# Fitting a minibinder to an AIG2-like domain

How do you hold on to a surface made mostly of loops, where greasy side chains sit among charges and exposed backbone? A binder has to cover the nonpolar patches while replacing the hydrogen bonds that the polar groups would otherwise make with water. That is the problem posed by our target, a gamma-glutamylcyclotransferase AIG2-like domain-containing protein from Rhodobacterales.

Here is the target: MTNFFGYGSLVNLKTHKYLNPHPTEIEGWKREWVSSSIHNIAFLSVIPCNFTILQGMRASTKNIGWHALDSRETGYKRHDLPQYGMQMYIGDPAYIDKNIKKPILLSYLDCVIQGFYQHFGREGVAAFFQTTNNWDHPILDDRNSPQYPRSTILSENELNLVNKHLENL

And here is our 71-residue starting binder: KVKRGLFFNAKNMTEFQKEYFREHLRKYGDDLTDEVRQELFDALDNDGNLDDIEYEDEDEAEAALDIFGIP

Predicted structure:
Amino acid sequence: MTNFFGYGSLVNLKTHKYLNPHPTEIEGWKREWVSSSIHNIAFLSVIPCNFTILQGMRASTKNIGWHALDSRETGYKRHDLPQYGMQMYIGDPAYIDKNIKKPILLSYLDCVIQGFYQHFGREGVAAFFQTTNNWDHPILDDRNSPQYPRSTILSENELNLVNKHLENL
Amino acid sequence: KVKRGLFFNAKNMTEFQKEYFREHLRKYGDDLTDEVRQELFDALDNDGNLDDIEYEDEDEAEAALDIFGIP
Repeated sequence: MTNFFGYGSLVNLKTHKYLNPHPTEIEGWKREWVSSSIHNIAFLSVIPCNFTILQGMRASTKNIGWHALDSRETGYKRHDLPQYGMQMYIGDPAYIDKNIKKPILLSYLDCVIQGFYQHFGREGVAAFFQTTNNWDHPILDDRNSPQYPRSTILSENELNLVNKHLENL
Repeated sequence: KVKRGLFFNAKNMTEFQKEYFREHLRKYGDDLTDEVRQELFDALDNDGNLDDIEYEDEDEAEAALDIFGIP
């Protein structure tokens, strides 16, 4: 099995060169912000959620391999999606802090939203916010000095789109 | 030689965090040169600054960033 399903930064093809990327969706899962014990920030995970459609990105590890992707996905475990012939990364409970709402890096969120905008349009960005739980984390505006290693440069339209949705939280 | 900020100083890590990164480095550090891999282990053990590491090239720097960086 060589395919993965990305639902966060892996949706943004500026962050990796995995083979045959294809926008797709799965049923029965919802995104959520969780606090990392490893990096002291919030990161995206998923939780079972009946009747929910979760948009994301399918790609193959045949060119680069699982070992490299596992290295990048610190604090996650791989989870089988046998119905779809894919695996996805779910936050490892051993590395989730349930007691503190740690900050979402804005540079990280920008990168994720740019990926959704690029592949699913404005409607996809709206769906991202509607299918993501736990927005009660503080947001750390690090746009002037991005701390996310795979941060990207957003266009004015992209920045306005992110800002609009954040205002409506 | 290439420098890459990882935004980490091991003196600010708990022992729990250090042990995670030791295990992660053991498991995924085979693509690093022996010299860099040892310098990273030494930084974790001696409260060193991971931002001080010099990498052979951009590929090695990227591999280290994957091991230590925010996913």

Every structure and outcome you will meet is computed, and none is measured. Mutations are always in the binder, and each design is built from and compared with the working design, our best up to that point.

## The first helix and the edge of the third

We begin with p.Phe8Asn, p.Phe16Met and p.Gln17Glu. Phe8 rests on target His39, Phe16 on target Tyr95, and Gln17 hydrogen-bonds to the backbone of target Ile38. The mutant's predicted binding is diminished, so we keep the starting design. Asn8 has no stable contact, Met16 only grazes target Ser37, and Glu17 touches target Ile38 without the bond. Lost aromatic packing and the loss of an amide donor may both contribute.

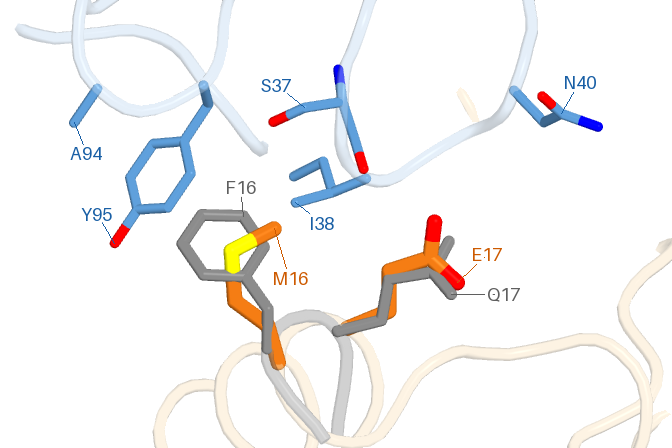
Close-up of p.Gln17Glu and p.Phe16Met near target Ser37, Ile38 and Tyr95, with old side chains gray, new ones orange and target residues blue. These views use one predicted model apiece and draw its polar contacts as dashes; the text follows the consensus of the predictions, so the two can differ.

Next come p.Phe7Gly, p.Ala43Ile and p.Asp66Asn. Phe7 brushes target Pro146 and Gln147, Ala43 is off the interface, and Asp66 lies against target Ser71 and Arg72 with a salt bridge to Arg150. On this prediction, the mutations make binding stronger, and this becomes the working design. Gly7 and Ile43 make no lasting contact. Asn66 keeps the packing and hydrogen-bonds to target Arg150, while Gln17 gains a bond to target Asn40. A neutral amide may be cheaper to bury than a carboxylate, though we cannot separate the three mutations.

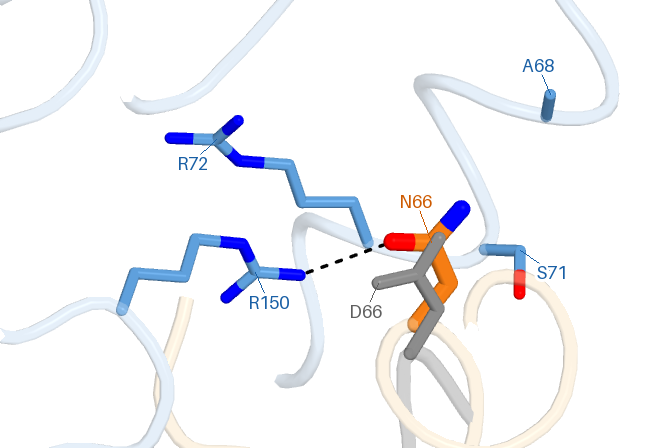
Close-up of p.Asp66Asn with target Ser71, Arg72 and Arg150.

## The C-terminal tail and its neighbors

Now consider p.Ala10Ser and p.Pro71Phe. Ala10 makes no stable contact. Pro71, the binder's last residue, sits against target Glu73, Thr74 and Tyr76, with backbone bonds to Ser9 and Tyr148. Predicted binding is far worse than that of the working design. Phe71 reaches target Ile41, Phe43 and Tyr108, but Gln17 loses its bonds to target Ser37 and Asn40, and His24 its bond to target Ser71. The bigger ring may settle in at the first helix's expense.

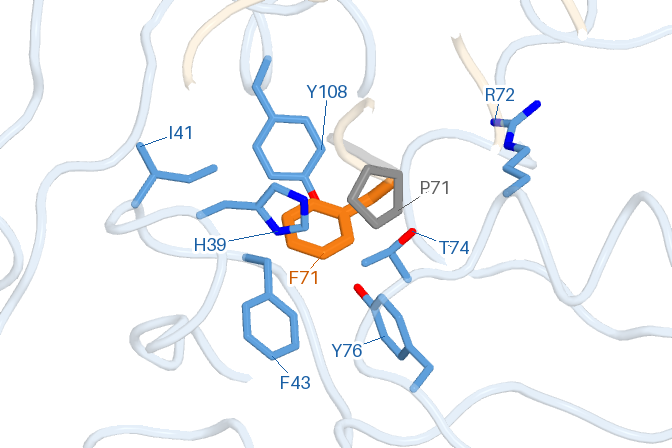
Close-up of p.Pro71Phe with target Ile41, Phe43, Tyr76 and Tyr108.

We pair p.Leu6Met with p.Pro71Leu, replacing a leucine that skims target Pro149 and that same anchored proline. Here the mutations sharply lower predicted binding. Met6 finds no partner, and Leu71 touches target Phe43 and Tyr76 without proline's backbone bonds. The same first-helix bonds disappear, suggesting that the tail influences how the whole binder sits.

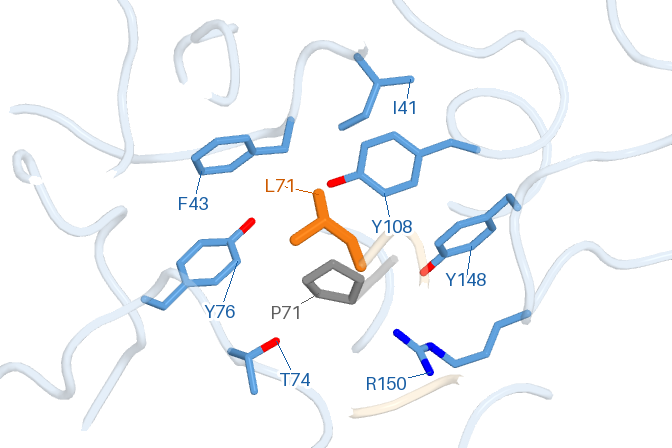
Close-up of p.Pro71Leu with target Phe43, Tyr76 and Tyr148.

Take p.Gly7Ser, p.Tyr28Phe and p.Pro71Leu. Gly7 is free of the target, Tyr28 covers target His67, Asp70 and Ser71, and Pro71 holds the tail. This variant is predicted to bind much worse. Phe28 retains that packing and Leu71 reaches target Ile41 and Tyr108, yet the first-helix bonds go again. Extra nonpolar contact apparently cannot make up for them.

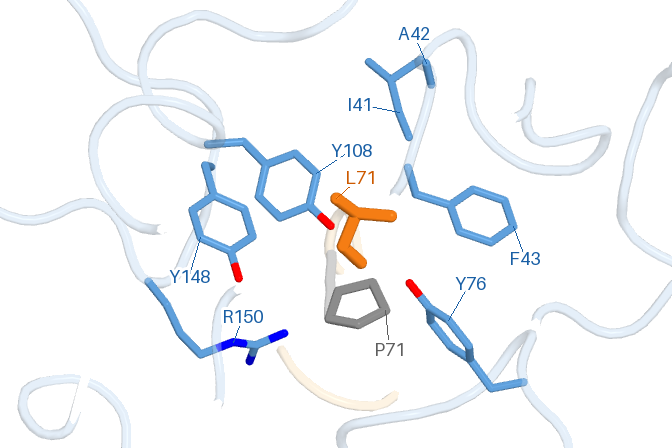
Close-up of p.Pro71Leu with target Ile41, Phe43, Tyr108 and Arg150.

## Around target His39 and Ser71

We turn to p.Leu6Asn, p.His24Tyr and p.Phe68Tyr. Leu6 and Phe68 lightly touch target Pro149 and His39, respectively. His24 lies on target Ser71 and Thr74, bonding to the serine's backbone. Once these mutations are in, the model gives a much weaker binder. Tyr24 keeps histidine's contacts, Asn6 meets target Gln147, and Tyr68 makes a backbone bond to target His39. Some packing by Leu65, Asn66 and Pro71 is lost, but the contacts do not really explain so large a drop.

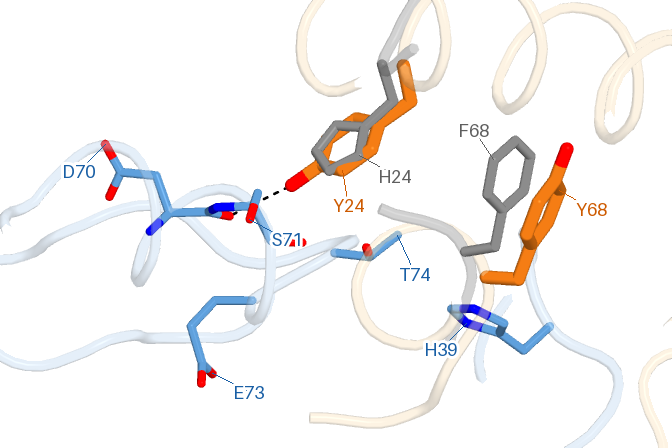
Close-up of p.His24Tyr and p.Phe68Tyr with target His39, Ser71 and Thr74.

What about p.Phe8Leu, p.Gly69Asn and p.Pro71Lys? Phe8 rests on target His39, Gly69 bonds to it through the backbone, and Pro71 lies by target Tyr76. The mutant's computed binding is greatly diminished. Both His39 contacts vanish, and although Lys71 bonds to target Thr74, Gln17 loses its bonds to target Ser37 and Asn40. Glycine and proline favor unusual backbone shapes, so replacing both may reshape the tail.

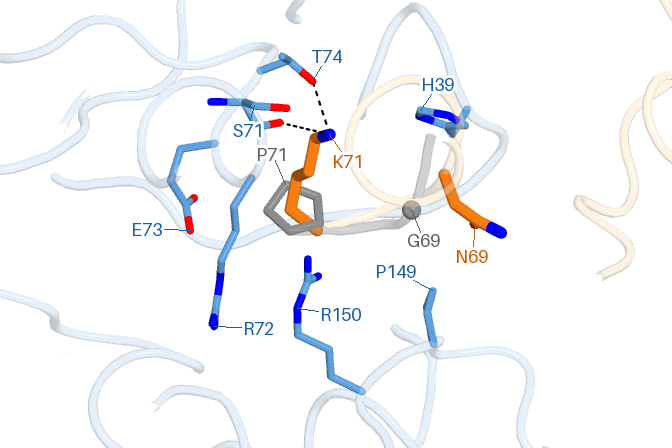
Close-up of p.Pro71Lys and p.Gly69Asn with target His39, Thr74 and Pro149.

Our next design carries p.Gln17Glu, p.Lys27Glu and p.Ile70Lys. Gln17 bonds to target Ser37, Ile38 and Asn40, and Lys27 skims target His67. Ile70 nestles among target His39, Ile41, Tyr148 and Pro149. On this prediction, binding would be far weaker. All three new residues make only glancing contact. Glutamate cannot donate the amide's hydrogen bonds, and lysine probably suits this largely nonpolar patch poorly.

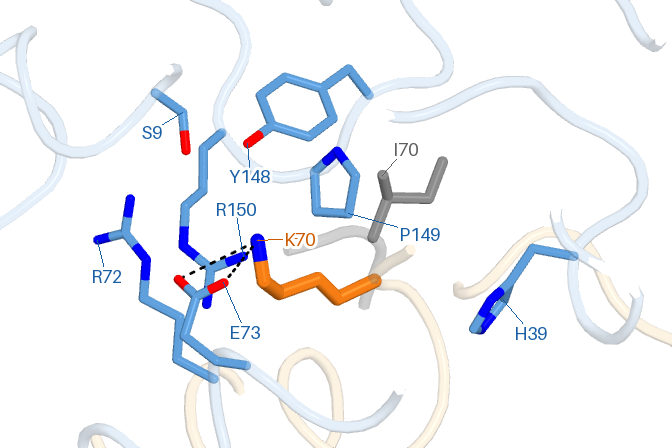
Close-up of p.Ile70Lys with target His39, Tyr148, Pro149 and Arg150.

## Where the third helix meets the target

Now we combine p.Tyr28Phe, p.Leu65Ile and p.Pro71Leu. Tyr28 lies along the target's His67 helix, Leu65 on target Pro149 and Arg150, and Pro71 against target Tyr76. Expected binding falls far below the working design's. Phe28 holds its place, Ile65 loses target Arg150, and Leu71 touches target Phe43. The familiar first-helix bonds break, again casting suspicion on the proline's removal.

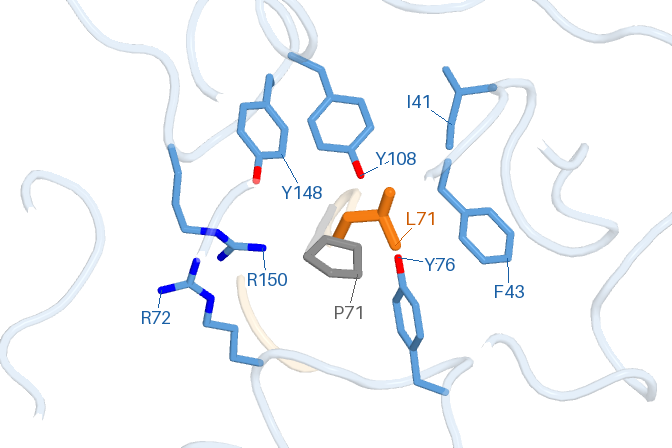
Close-up of p.Pro71Leu with target Phe43, Tyr76 and Arg150.

Consider p.Tyr28Met, p.Asn66His and p.Ile67Gln. All three original residues touch target Ser71, Ile67 only faintly, and Asn66 also bonds to target Arg150. Here predicted binding drops steeply. The model cannot place the binder reliably, so we have no new contacts to read. Perhaps this patch cannot tolerate so many changes of shape together.

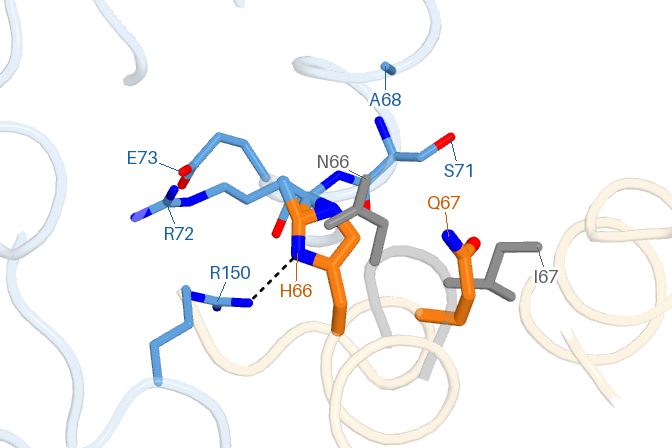
Close-up of p.Asn66His and p.Ile67Gln with target Ser71, Arg72 and Arg150.

## The N-terminal loop and the second helix

With p.Gly5Arg and p.Asp34Glu, we replace two residues that have no stable target contact. This variant is predicted to bind better, and becomes the working design. Arg5 just reaches target Ser145, Pro146 and Pro149, while Glu34 stays off the interface. The long arginine may add a foothold, or glutamate may stabilize the binder's second helix.

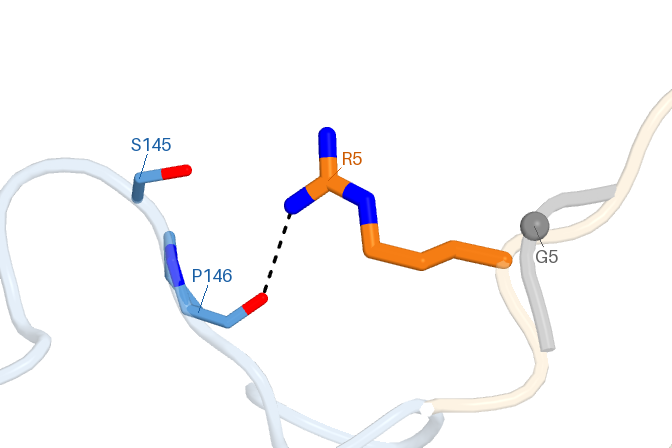
Close-up of p.Gly5Arg with target Ser145 and Pro146.

We add p.Leu6Val, p.Phe8Met and p.Leu40Ala. Leu6 grazes target Pro149, while Phe8, in this working design, has no stable contact, and neither does Leu40. With these in place, we have a tighter binder in the model, and we carry all three forward. Val6 still grazes target Pro149, Met8 brushes target His39, and Ala40 touches no target residue. Arg5 now bonds to the backbone of target Pro146, but such small changes leave the cause uncertain.

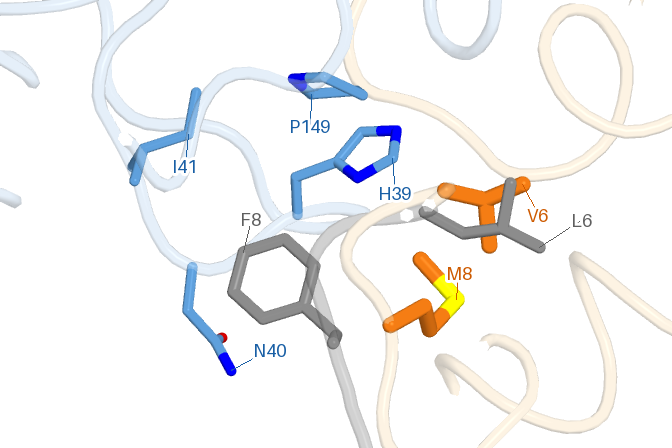
Close-up of p.Phe8Met and p.Leu6Val with target His39 and Pro149.

## The first helix's face and the flanking loops

Next are p.Tyr20Gly, p.Tyr28Lys and p.Pro71Ile. Tyr20 spans target Ile38, Thr74 and Tyr95 and bonds to the backbone of Gly75. Tyr28 covers target His67, and Pro71 secures the tail. The mutant's predicted binding is severely diminished. No reliable arrangement emerges, plausibly because three anchors go at once.

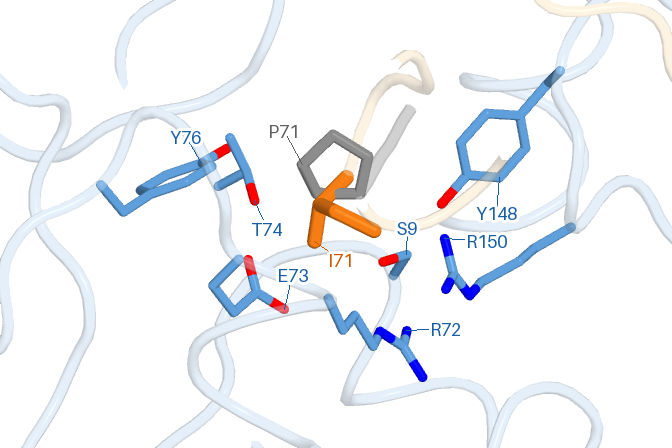
Close-up of p.Pro71Ile with target Arg72, Glu73 and Tyr76.

Now take p.Met8Ile, p.Tyr20Ala and p.Ile67Val. Met8 brushes target His39, Tyr20 bridges target Ile38 and Thr74, and Ile67 skims target Ser71 and Thr74. On this prediction, binding would be much weaker. Ile8 packs against target His39 and Val67 makes a backbone bond to target Thr74. But Ala20 has only a backbone bond to target Tyr95, and His24 lets go of target Ser71. A methyl group probably cannot fill the tyrosine's space.

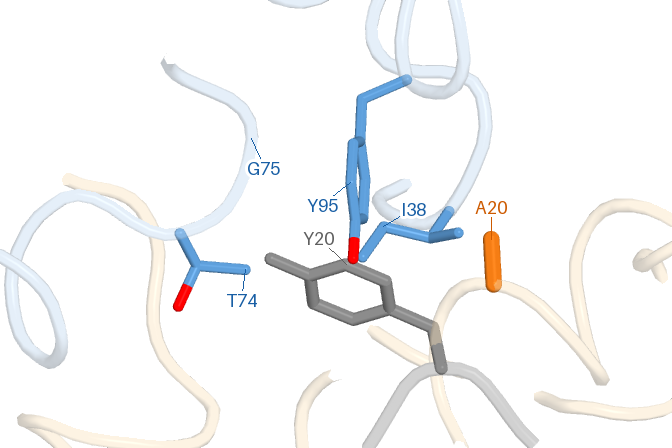
Close-up of p.Tyr20Ala with target Ile38, Thr74, Gly75 and Tyr95.

In p.Arg5Leu with p.Lys27Tyr, we replace the arginine bonded to target Pro146 and a lysine that skims target His67. Modelled binding is far poorer than the working design's. Tyr27 settles on target His67, but Leu5 loses contact, and Gln17's bonds to target Ser37 and Asn40 go. Leucine's inability to donate a side-chain hydrogen bond may be part of the cost.

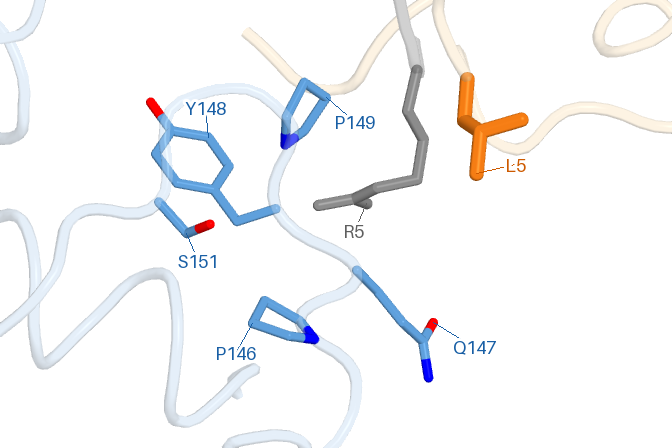
Close-up of p.Arg5Leu with target Pro146 and Pro149.

What happens with p.Phe16Trp and p.Leu65Tyr? Phe16 rests on target Tyr95, and Leu65 on target Pro149 and Arg150. Here the pair greatly lowers predicted binding. Trp16 spreads onto target Ser37 and Ile38, just where Gln17 loses its hold, and Tyr65 gives up target Arg150. The larger indole may crowd out its polar neighbor.

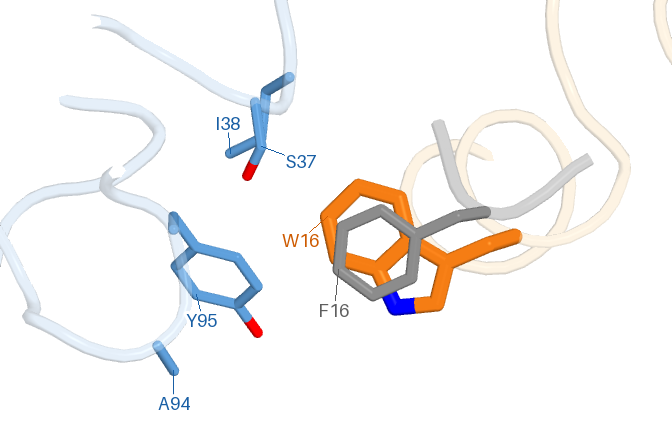
Close-up of p.Phe16Trp with target Ser37, Ile38 and Tyr95.

We combine p.Tyr20Glu and p.Pro71Leu, replacing the ring on target Ile38 and Tyr95 and the proline beside target Tyr76. This variant is expected to bind far worse. Its placement is unresolved, but a carboxylate seems a poor substitute for aromatic packing, especially with the tail altered too.

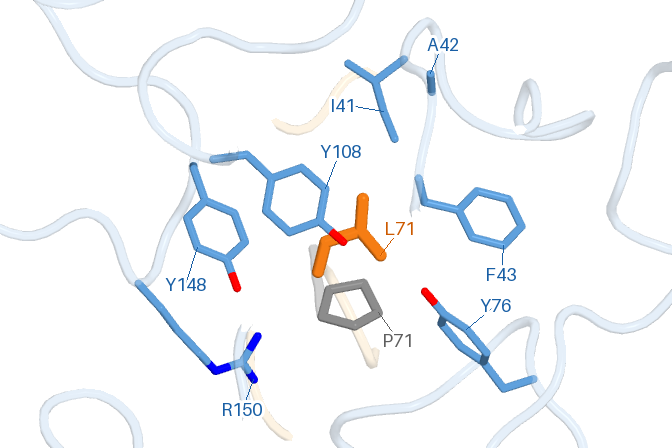
Close-up of p.Pro71Leu with target Phe43, Tyr76 and Tyr148.

Consider p.Gln17Val, p.Phe21Trp and p.Lys27Arg. Gln17 bonds to target Ser37 and Asn40, Phe21 covers target Ile38 and His39, and Lys27 grazes target His67. Once they are introduced, the predicted binder is far weaker. The model settles on no dependable complex. Valine cannot make the amide's bonds, and tryptophan may be too bulky.

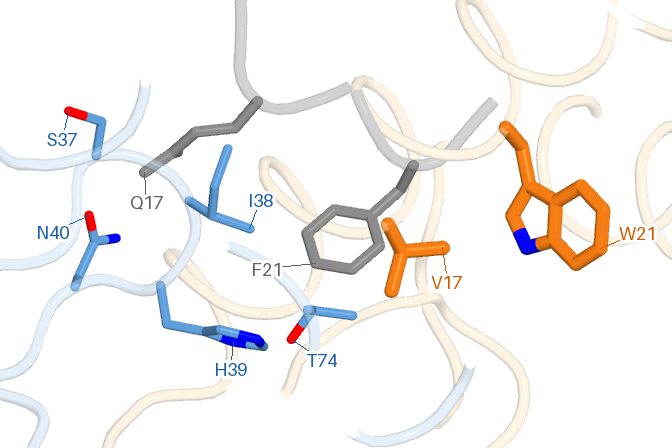
Close-up of p.Gln17Val and p.Phe21Trp, laid onto the earlier design's pose, with target Ser37, Ile38, His39 and Asn40.

Then come p.Arg5Leu, p.Phe21Glu and p.Gly69Asp. Arg5 bonds to target Pro146, Phe21 lies on target Ile38 and His39, and Gly69 passes close to target His39 and Pro149. The mutant's computed binding is greatly diminished. With no trustworthy structure, we can only suspect that two new charges in close quarters, plus a lost hydrogen bond, cost too much.

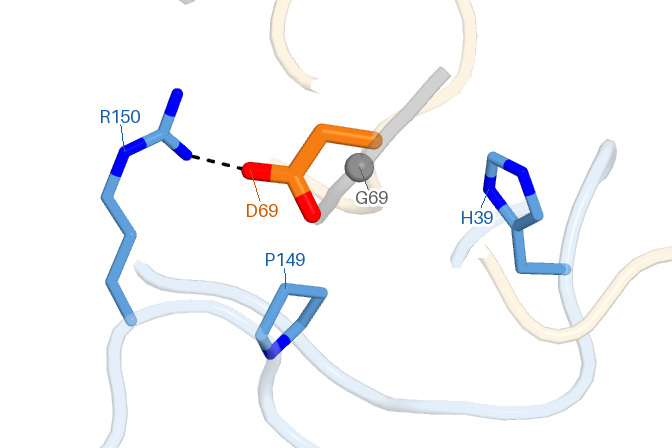
Close-up of p.Gly69Asp with target His39, Pro149 and Arg150.

## What the site asks for

Our best design carries p.Gly5Arg, p.Leu6Val, p.Phe7Gly, p.Phe8Met, p.Asp34Glu, p.Leu40Ala, p.Ala43Ile and p.Asp66Asn. It is predicted to bind far better than the start, with a confidently modelled interface.

Its sequence is: KVKRRVGMNAKNMTEFQKEYFREHLRKYGDDLTEEVRQEAFDILDNDGNLDDIEYEDEDEAEAALNIFGIP

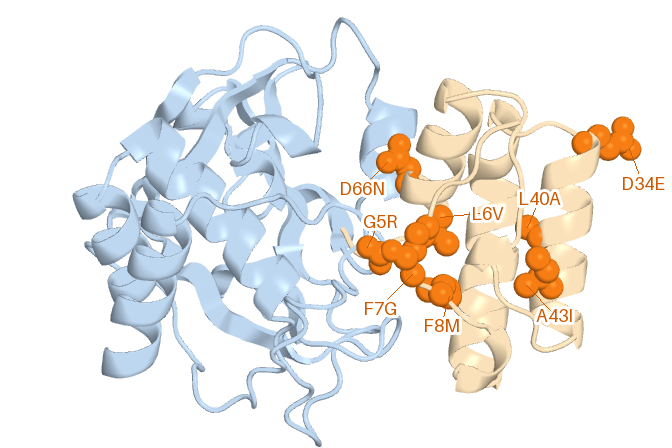
The whole final complex, with the target pale blue, the binder pale orange and side chains that differ from the start as orange spheres.

Mutations always came in groups, so any rule for a single position is an inference. On the binder's first helix, the predictions favor aromatic rings at Phe16, Tyr20, Phe21 and Tyr28, covering the target's Tyr95, Ile38, His39 and His67. Between them, they favor Gln17's amide for target Ser37 and Asn40, and His24 against target Ser71.

Across the site, they favor Arg5 reaching the backbone of target Pro146, with Leu65 and a neutral Asn66 beside target Arg150. The tail does best with a small Gly69, a nonpolar Ile70 and Pro71, whose every replacement comes in a design predicted to be far worse.

The predictions argue against putting charges into the nonpolar contacts, shrinking Tyr20, or adding bulk that gains packing while the first helix loses its hydrogen bonds.